A helical minibinder against an Agrococcus 2'-5' RNA ligase family protein

A tryptophan on a target strand is the landmark of this site, with a methionine nearby and loops rich in glycine and proline on either side. The target is a 2'-5' RNA ligase family protein from Agrococcus, possibly a single domain of it. Nothing here is measured: every structure is predicted, and every outcome is a computed judgement of the interface.

Target: MGVERRRWCVAAMLAPIRPGASFPRAAWPAHVTLASNLRVDDPDALPAVVDRALRGAGSLDARIGRMAWFGERGGVPVLLVASPGIERAHERLATALVRQPGFAADAPRHWRSGYRAHLTLGPAVVPPSGAWLTVACVAIVRLEGPQADVESVLAPPDRD

Starting binder: MEMTEEERRERLKERLEELIAEIMEKAEEARRTGDPKIIREVMELKREAMEIMEELAAEEDEPF

Structure prediction before any mutation:
Amino acid sequence: MGVERRRWCVAAMLAPIRPGASFPRAAWPAHVTLASNLRVDDPDALPAVVDRALRGAGSLDARIGRMAWFGERGGVPVLLVASPGIERAHERLATALVRQPGFAADAPRHWRSGYRAHLTLGPAVVPPSGAWLTVACVAIVRLEGPQADVESVLAPPDRD
Amino acid sequence: MEMTEEERRERLKERLEELIAEIMEKAEEARRTGDPKIIREVMELKREAMEIMEELAAEEDEPF
């Protein structure tokens, strides 16, 4: 019921998605998280902050790398992805977001030097063919208990 | 029993790694060709992968 201090994610989506889309939090469409589970006092500012941070990151396209195991007991299978643009986007987002009033992240140890770009695997997210992932858009997603709601969609940055 | 819980977990993880690699290769071929035998094989590999992922996830208390 509360509308303040909701949690948000910034995600590079591997397929087009529209504002207003909603999906189970456990069954996201294929994506690479750029900034995870954060809170800010003024979420209406997020689209402008995120868009500005993404400028200058360059292409977010990524090469699929090796499989790895995440999670506290190592039971979450992921594909690591390599993308200088995604790494720059994350670092620029981290710098911009930490300055926002009321900023907090649920798992700050995974930000900046702890950030490892990846695609989480699951029944709905089996790896695509080929060695490359193309980012279709960047979504700002509000987390509502078991649901994730796409609030805003931004174009990915172009290569400079 | 012949295997400890940790040994079984490691065997499941090794099998999942093999499955994911094969799914990636065969899914590309299935998309290109439309061959129904390849499509069925990919579906069966995905089903096995899902079962393994569900078993491993039951041991994780936190999402993400």
């Amino acid at each position: 019921m509360g509308v303040e201090r909701r949690r948000w994610c910034v995600a590079a989506m591997l397929a087009p998605i529209r504002p207003g889309a909603s999906f189970p939090r456990a069954a996201w469409p294929a994506h690479v998280t750029l900034a995870s589970n954060l809170r800010v006092d003024d979420p209406d500012a997020l689209p402008a902050v995120v868009d500005r941070a993404l400028r200058g990151a360059g292409s977010l396209d990524a090469r699929i790398g090796r499989m790895a195991w995440f999670g506290e007991r190592g039971g979450v299978p992921v594909l690591l992805v390599a993308s200088p643009g995604i790494e720059r986007a994350h670092e620029r987002l981290a710098t911009a977001l930490v300055r926002q009033p009321g900023f907090a992240a649920d798992a700050p140890r995974h930000w900046r030097s702890g950030y490892r770009a990846h695609l989480t695997l699951g029944p709905a997210v089996v790896p695509p063919s080929g060695a490359w992932l193309t980012v279709a858009c960047v979504a700002i997603v509000r987390l509502e208990g078991p649901q994730a709601d796409v609030e805003s969609v931004l174009a990915p940055p172009d290569r400079d | 029993m012949e295997m400890t819980e940790e040994e079984r977990r490691e065997r499941l993880k090794e099998r999942l790694e093999e499955l994911i690699a094969e799914i990636m290769e065969k899914a590309e071929e299935a998309r290109r060709t439309g061959d129904p035998k390849i499509i069925r094989e990919v579906m069966e590999l995905k089903r096995e992968a899902m079962e393994i992922m569900e078993e491993l996830a039951a041991e994780e208390d936190e999402p993400f």

That tryptophan is W69. The binder's first helix lays L16, E17 and I20 across target W69, M67 and their neighbours, its second sets M53 against target P77, L121 and G122, and its acidic tail meets the target loop around R73. Each round edits the incumbent, the best binder so far.

Round 1 combines R9E, L56E, E59Q and F64L, and ranks worse. Binder R9 had hydrogen-bonded to the backbone of target R73; glutamate makes no steady contact, despite its complementary charge. Binder residue 56 leaves target W69, and Q59 trades a salt bridge to target R73 for a backbone hydrogen bond. Neither residue at 64 engages steadily.

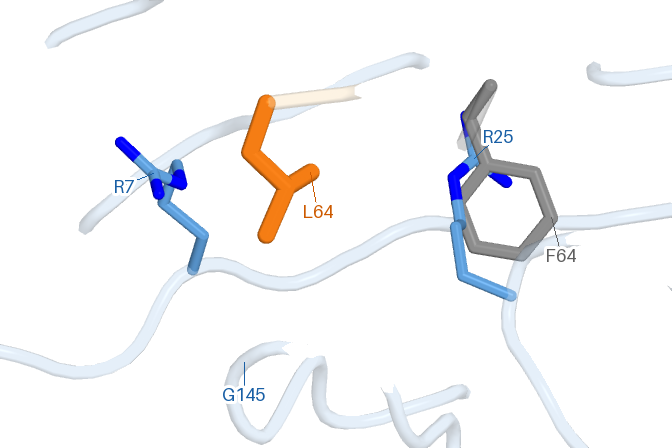
F64L near target R7, R25 and G145, with the old side chain gray, the new one orange and target residues blue. Only one of the repeated predictions is pictured each time, with dashes for its possible hydrogen bonds; the discussion ignores those that don't recur across predictions.

Round 2 tries R9D and L56E, and the modelled interaction gets weaker. Again binder residue 9 lets go of target R73, while E56 only grazes target W69 and G75. A carboxylate may be a poor substitute for leucine beside an indole, but neither edit is tested alone.

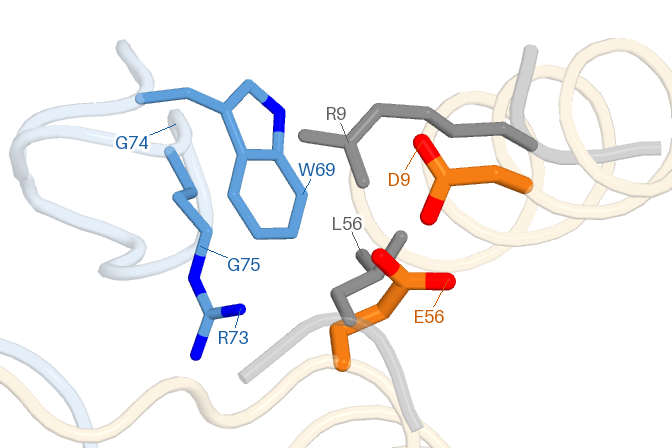
R9D and L56E with target W69, R73, G74 and G75.

In round 3, I20E with R31K is expected to reduce affinity sharply, and no reliable complex emerges. Binder I20 had nestled among target M67, L121 and P127, whereas R31 only brushed target S129. Burying a charge in that greasy patch is the likelier problem.

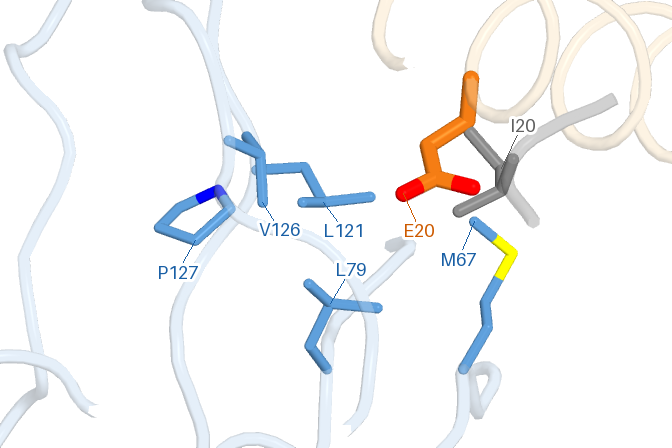
I20E among target M67, L79, L121, V126 and P127.

Round 4 brings R9H, K13E, M53L and E54T, giving a better predicted binder and a new incumbent. Binder L53 keeps target L121 and G122, E13 still lies on target W69, and T54 skims target P123. Binder K46 gains hydrogen bonds to target S129 and the P127 backbone, and M50 moves from target P123 onto P127. This firmer hold on the loop may explain the gain. H9 makes no steady contact, and the L56 packing and E59 salt bridge vanish, so those lost contacts alone probably do not explain the earlier setbacks.

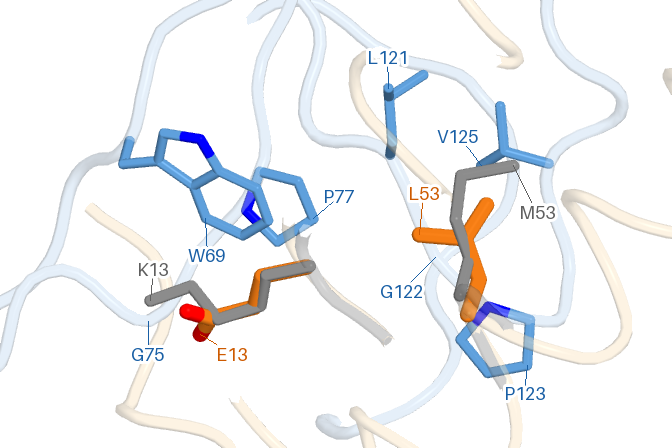
M53L and K13E with target W69, P77, L121 and G122.

With M24I, E28A and L53I, round 5 ranks far worse. The binder can no longer be placed with confidence. Its M24 had rested on target L79 and its L53 on target L121 and G122, while E28 was free. Isoleucine branches close to the backbone and may fit either contact badly.

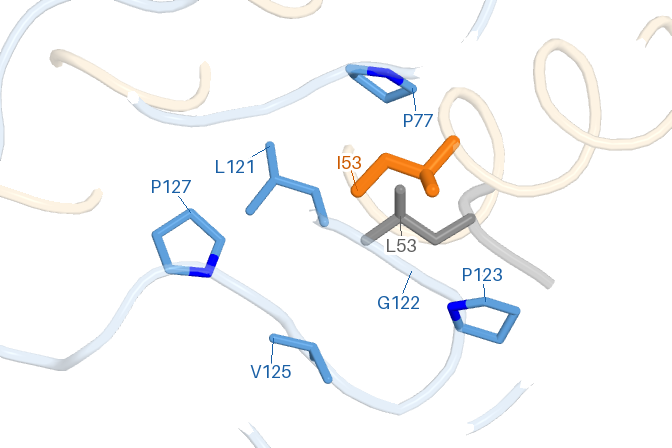
L53I beside target P77, L121, G122 and P123.

Round 6 introduces E13Q, I20P and E62K, and the predicted effect is strongly negative, with the docking left uncertain. Binder E13 had touched target W69, and E62 only just reached target R25. Proline is my main suspect, since it would disrupt the first helix exactly where I20 meets target M67, L121 and P127.

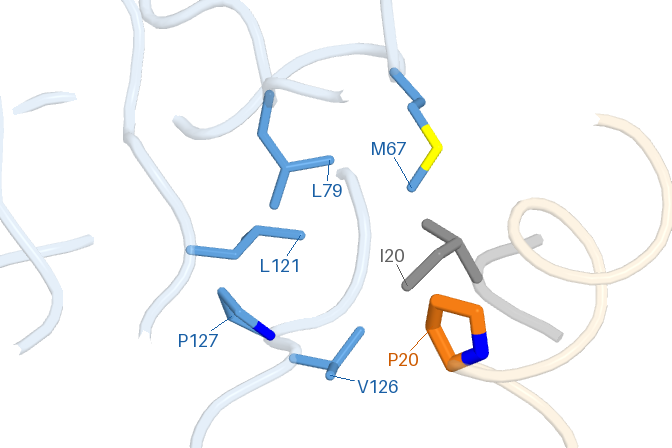
I20P facing target M67, L121 and P127.

I20L, L53F, A57I and E59R make round 7 a much poorer predicted binder, lacking a trustworthy pose. Binder E59 had no steady partner, but the other edits reshape packed positions: 20 and 53 around target L121, and 57 against target P123. They stay hydrophobic, which suggests that size and shape matter too.

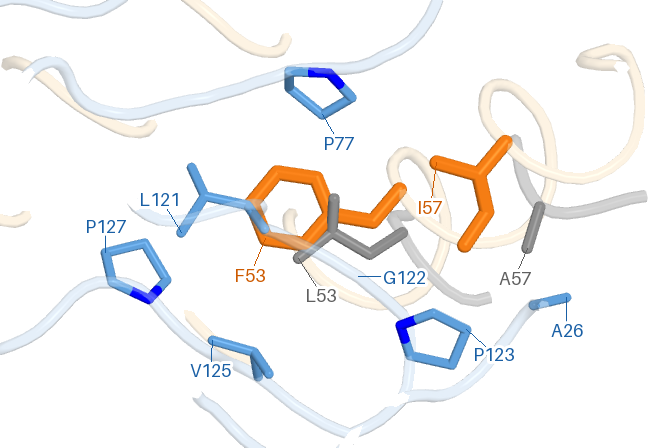
L53F and A57I near target P77, L121, G122 and P123.

Round 8 tests E17V, A49G and E62R, and the modelled interaction becomes far weaker. No binding mode is convincing. Binder E17 had packed on target M67 and W69 and hydrogen-bonded to the indole, which valine cannot do. Binder A49 and E62 were marginal contacts, though glycine may also loosen the second helix.

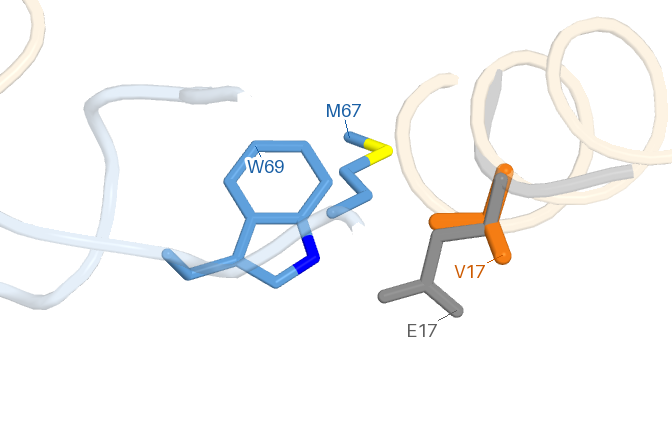
E17V against target M67 and W69.

For round 9, M50G, T54I and D61K rank much worse and leave the pose unresolved. Glycine removes the side chain covering target V126 and P127, and lysine puts a positive charge where binder D61 had paired with target R73. Either could be costly; binder T54 hardly met the target.

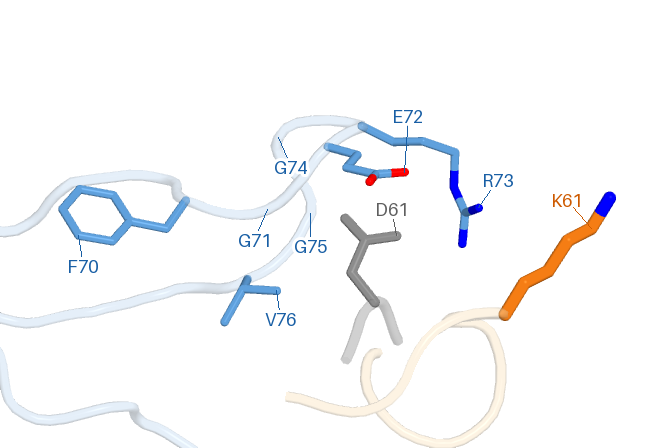
D61K beside the target loop from F70 to V76, including R73.

Round 10, with E13R, E28A and E60A, is expected to enhance affinity and becomes the incumbent. Binder R13 packs on target W69 as glutamate did, and a cation may suit the aromatic face better. A28 stays clear of the target, and A60 barely reaches target V76. Binder M24 gains target S129 and M50 gains target V125, but the credit cannot be divided among the edits. The presence of E28A here suggests it was not the trouble in round 5.

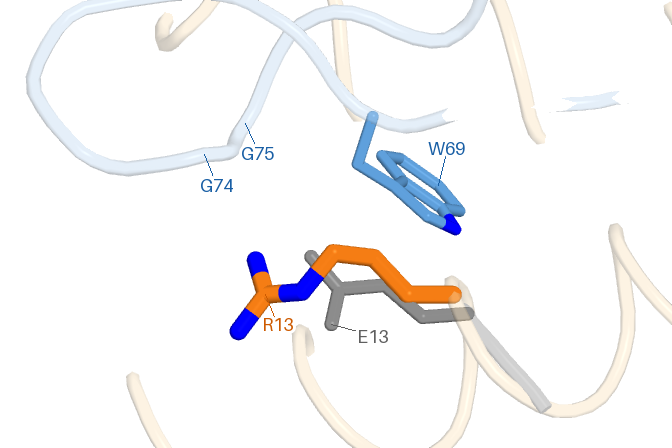
E13R with target W69, G74 and G75.

Round 11 applies E17F, T54Y and P63I, and the predicted effect is heavily negative. The complex loses definition. Phenylalanine, like valine, cannot make binder E17's hydrogen bond to target W69. Tyrosine also adds bulk near target P123, and binder P63 had rested on target T120, so the cause remains open.

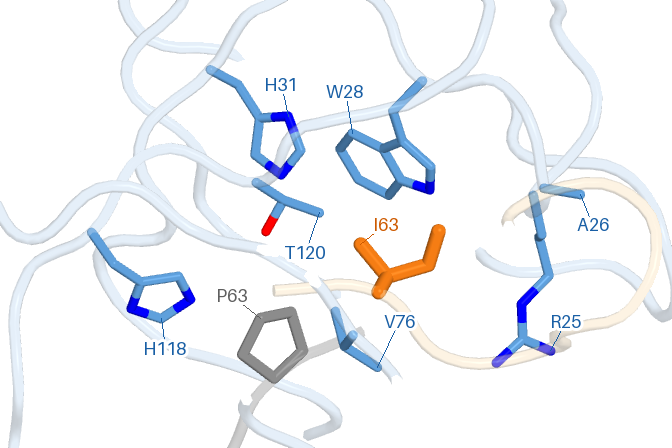
P63I near target R25, V76, H118 and T120.

K46F and P63S, in round 12, yield a far poorer predicted binder with no dependable placement. Binder K46 had donated hydrogen bonds to target S129 and the P127 backbone, and a phenyl ring has no donor. That is a plausible cause, although the proline against target T120 goes too.

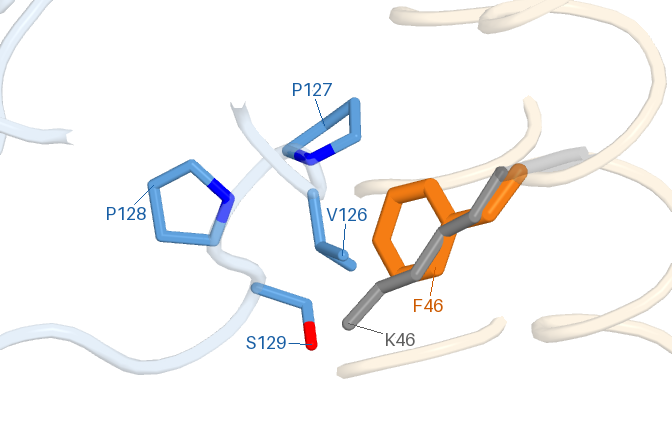
K46F beside target V126, P127, P128 and S129.

Round 13 pairs E59Q with F64Q and ranks about the same, so the incumbent stays. Binder residue 59 loses a glancing contact with target G75, and residue 64 leaves target H110 to brush R73, while binder I23 picks up target S129. Neither edited side chain seems essential here.

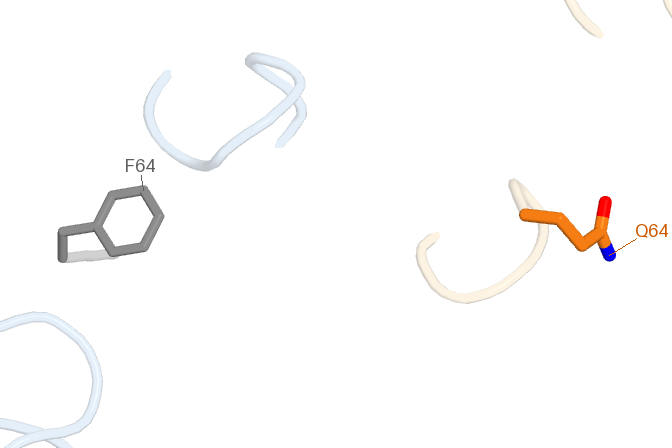
F64Q, with no target residue close enough to draw.

Round 14 combines M50A, L53M, D61P and P63Y, and is expected to reduce affinity greatly. The pose shifts. Binder A50 touches target P123 instead of spanning V125, V126 and P127, and K46 loses target P127. Binder P61 has no steady partner, and new packing, of M53 on target P123 and Y63 on target G71 and V76, does not compensate. As with glycine, a small residue at 50 seems to leave the loop unsupported.

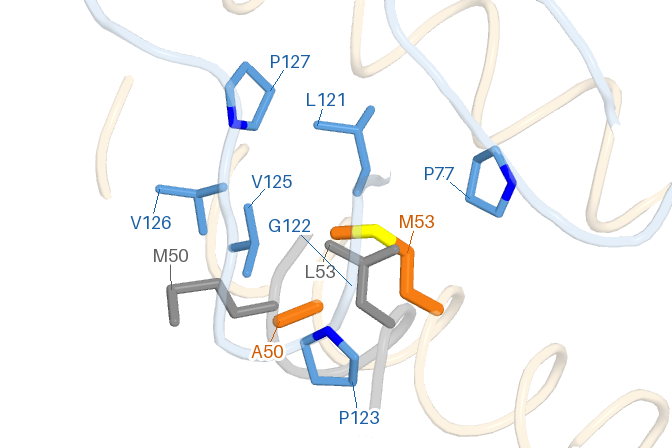
L53M and M50A with target P77 and the L121 to P127 stretch.

In round 15, R31H, E62D and F64S make the modelled interaction much weaker, and the binder finds no clear seat. Binder R31 had hydrogen-bonded to the backbone of target S129, which histidine may be too short to reach. Binder E62 was peripheral, and F64's contact with target H110 has already appeared dispensable.

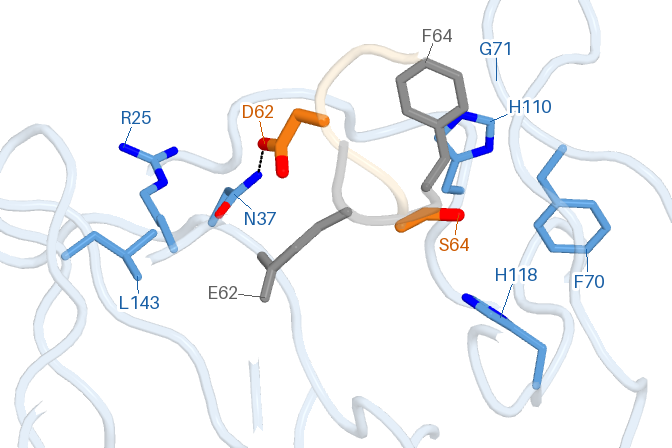
F64S and E62D near target R25, N37, H110 and L143.

Round 16 makes R13K, L53Q, D61Y and P63R, and ranks far worse, without a credible pose. Lysine is a mild change beside target W69, but glutamine brings a polar amide to target P77, L121 and G122, a likely penalty. The tail edits, near target V76 and T120, may contribute.

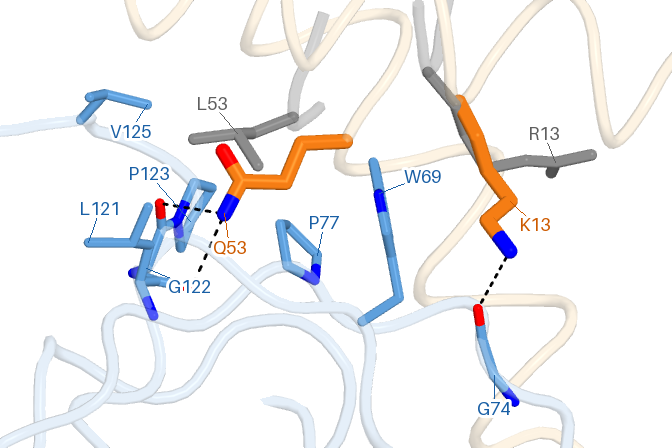
L53Q and R13K with target W69, P77, L121 and G122.

Round 17 introduces E5R and R11M, the predicted effect is positive, and both enter the incumbent. Neither binder position contacts the target steadily, before or after. The pose shifts, with binder D61 regaining its salt bridge to target R73 and I23 settling on target S129. The contacts do not reveal how these remote edits cause that.

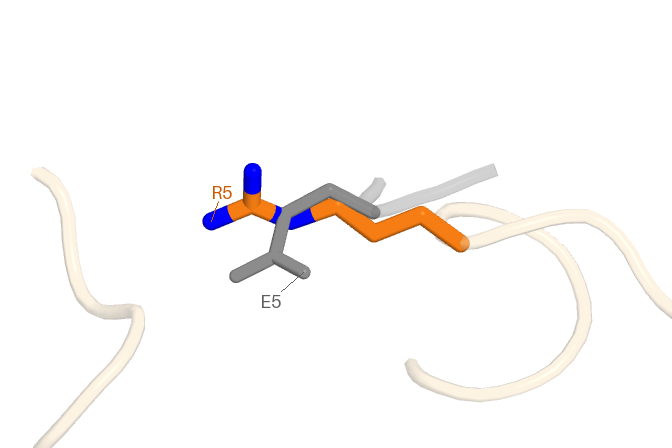
E5R, with no target residue within drawing range.

With I20P, M24L, R31E and F64Y, round 18 is a much poorer predicted binder whose position is unsettled. Proline again interrupts the helix at binder I20. Binder M24 and R31 had both held target S129, and glutamate cannot donate R31's hydrogen bond. Tyrosine adds a hydroxyl where binder F64 now packs on target V76 and P77.

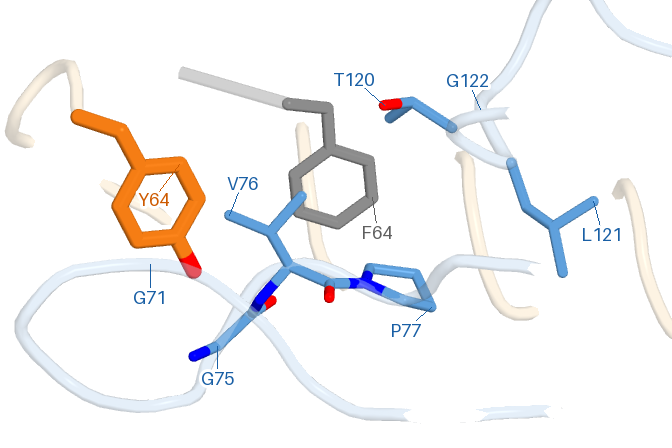
F64Y near target G71, V76, P77 and T120.

Round 19 tries M24L and E62D, and the modelled interaction gets weaker. Binder L24 only grazes target S129 and its surroundings. Binder E62 had hydrogen-bonded to the backbone of target E72, R73 and G75; the shorter aspartate pairs with target R25 instead. The pose moves and binder K46 stops packing on target P127. The new salt bridge apparently cannot offset these losses.

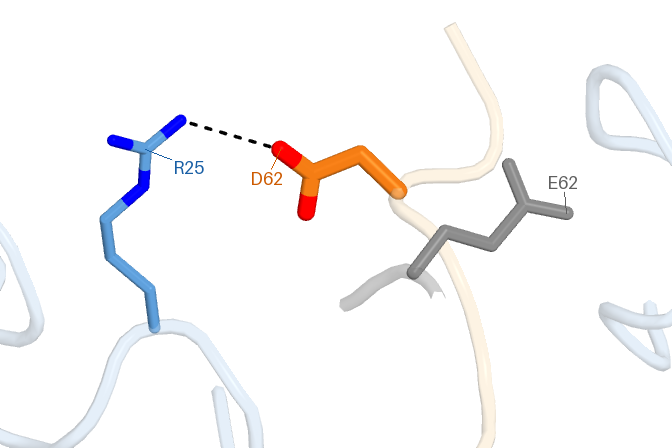
E62D with target R25.

The best design overall comes from round 17, with a confidently predicted interface and a far better ranking than the start. It carries E5R, R9H, R11M, K13R, E28A, M53L, E54T and E60A.

Final binder: MEMTREERHEMLRERLEELIAEIMEKAAEARRTGDPKIIREVMELKREAMEILTELAAEADEPF

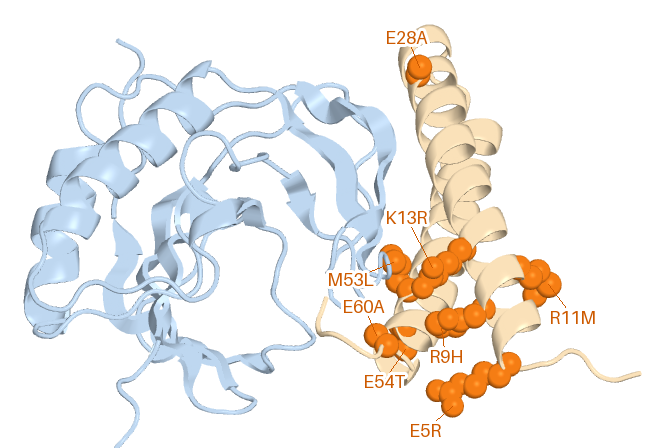
The final complex, target pale blue and binder pale orange, with side chains that differ from the start as orange spheres.

The predictions favor a well-fitted hydrophobic centre, though edits came in groups and individual preferences remain inferences. That means binder L16 on target M67, W69 and P77, I20 on target M67, L121 and P127, L53 by target L121 and G122, and a long M50 across target V125 to P127. At target W69, they favor binder R13 for packing and E17 for a hydrogen bond. Around target S129, they favor binder M24 with long donors at 31 and 46, and at the target R73 loop, acidic binder D61 and E62.

The modelled target disfavors charge or proline at binder 20, small residues at 50, and polar, aromatic or beta-branched ones at 53. Avoid also replacing the hydrogen-bonding side chains at 17 and 46 with hydrophobic ones, and do not assume that a conservative swap in the centre is harmless.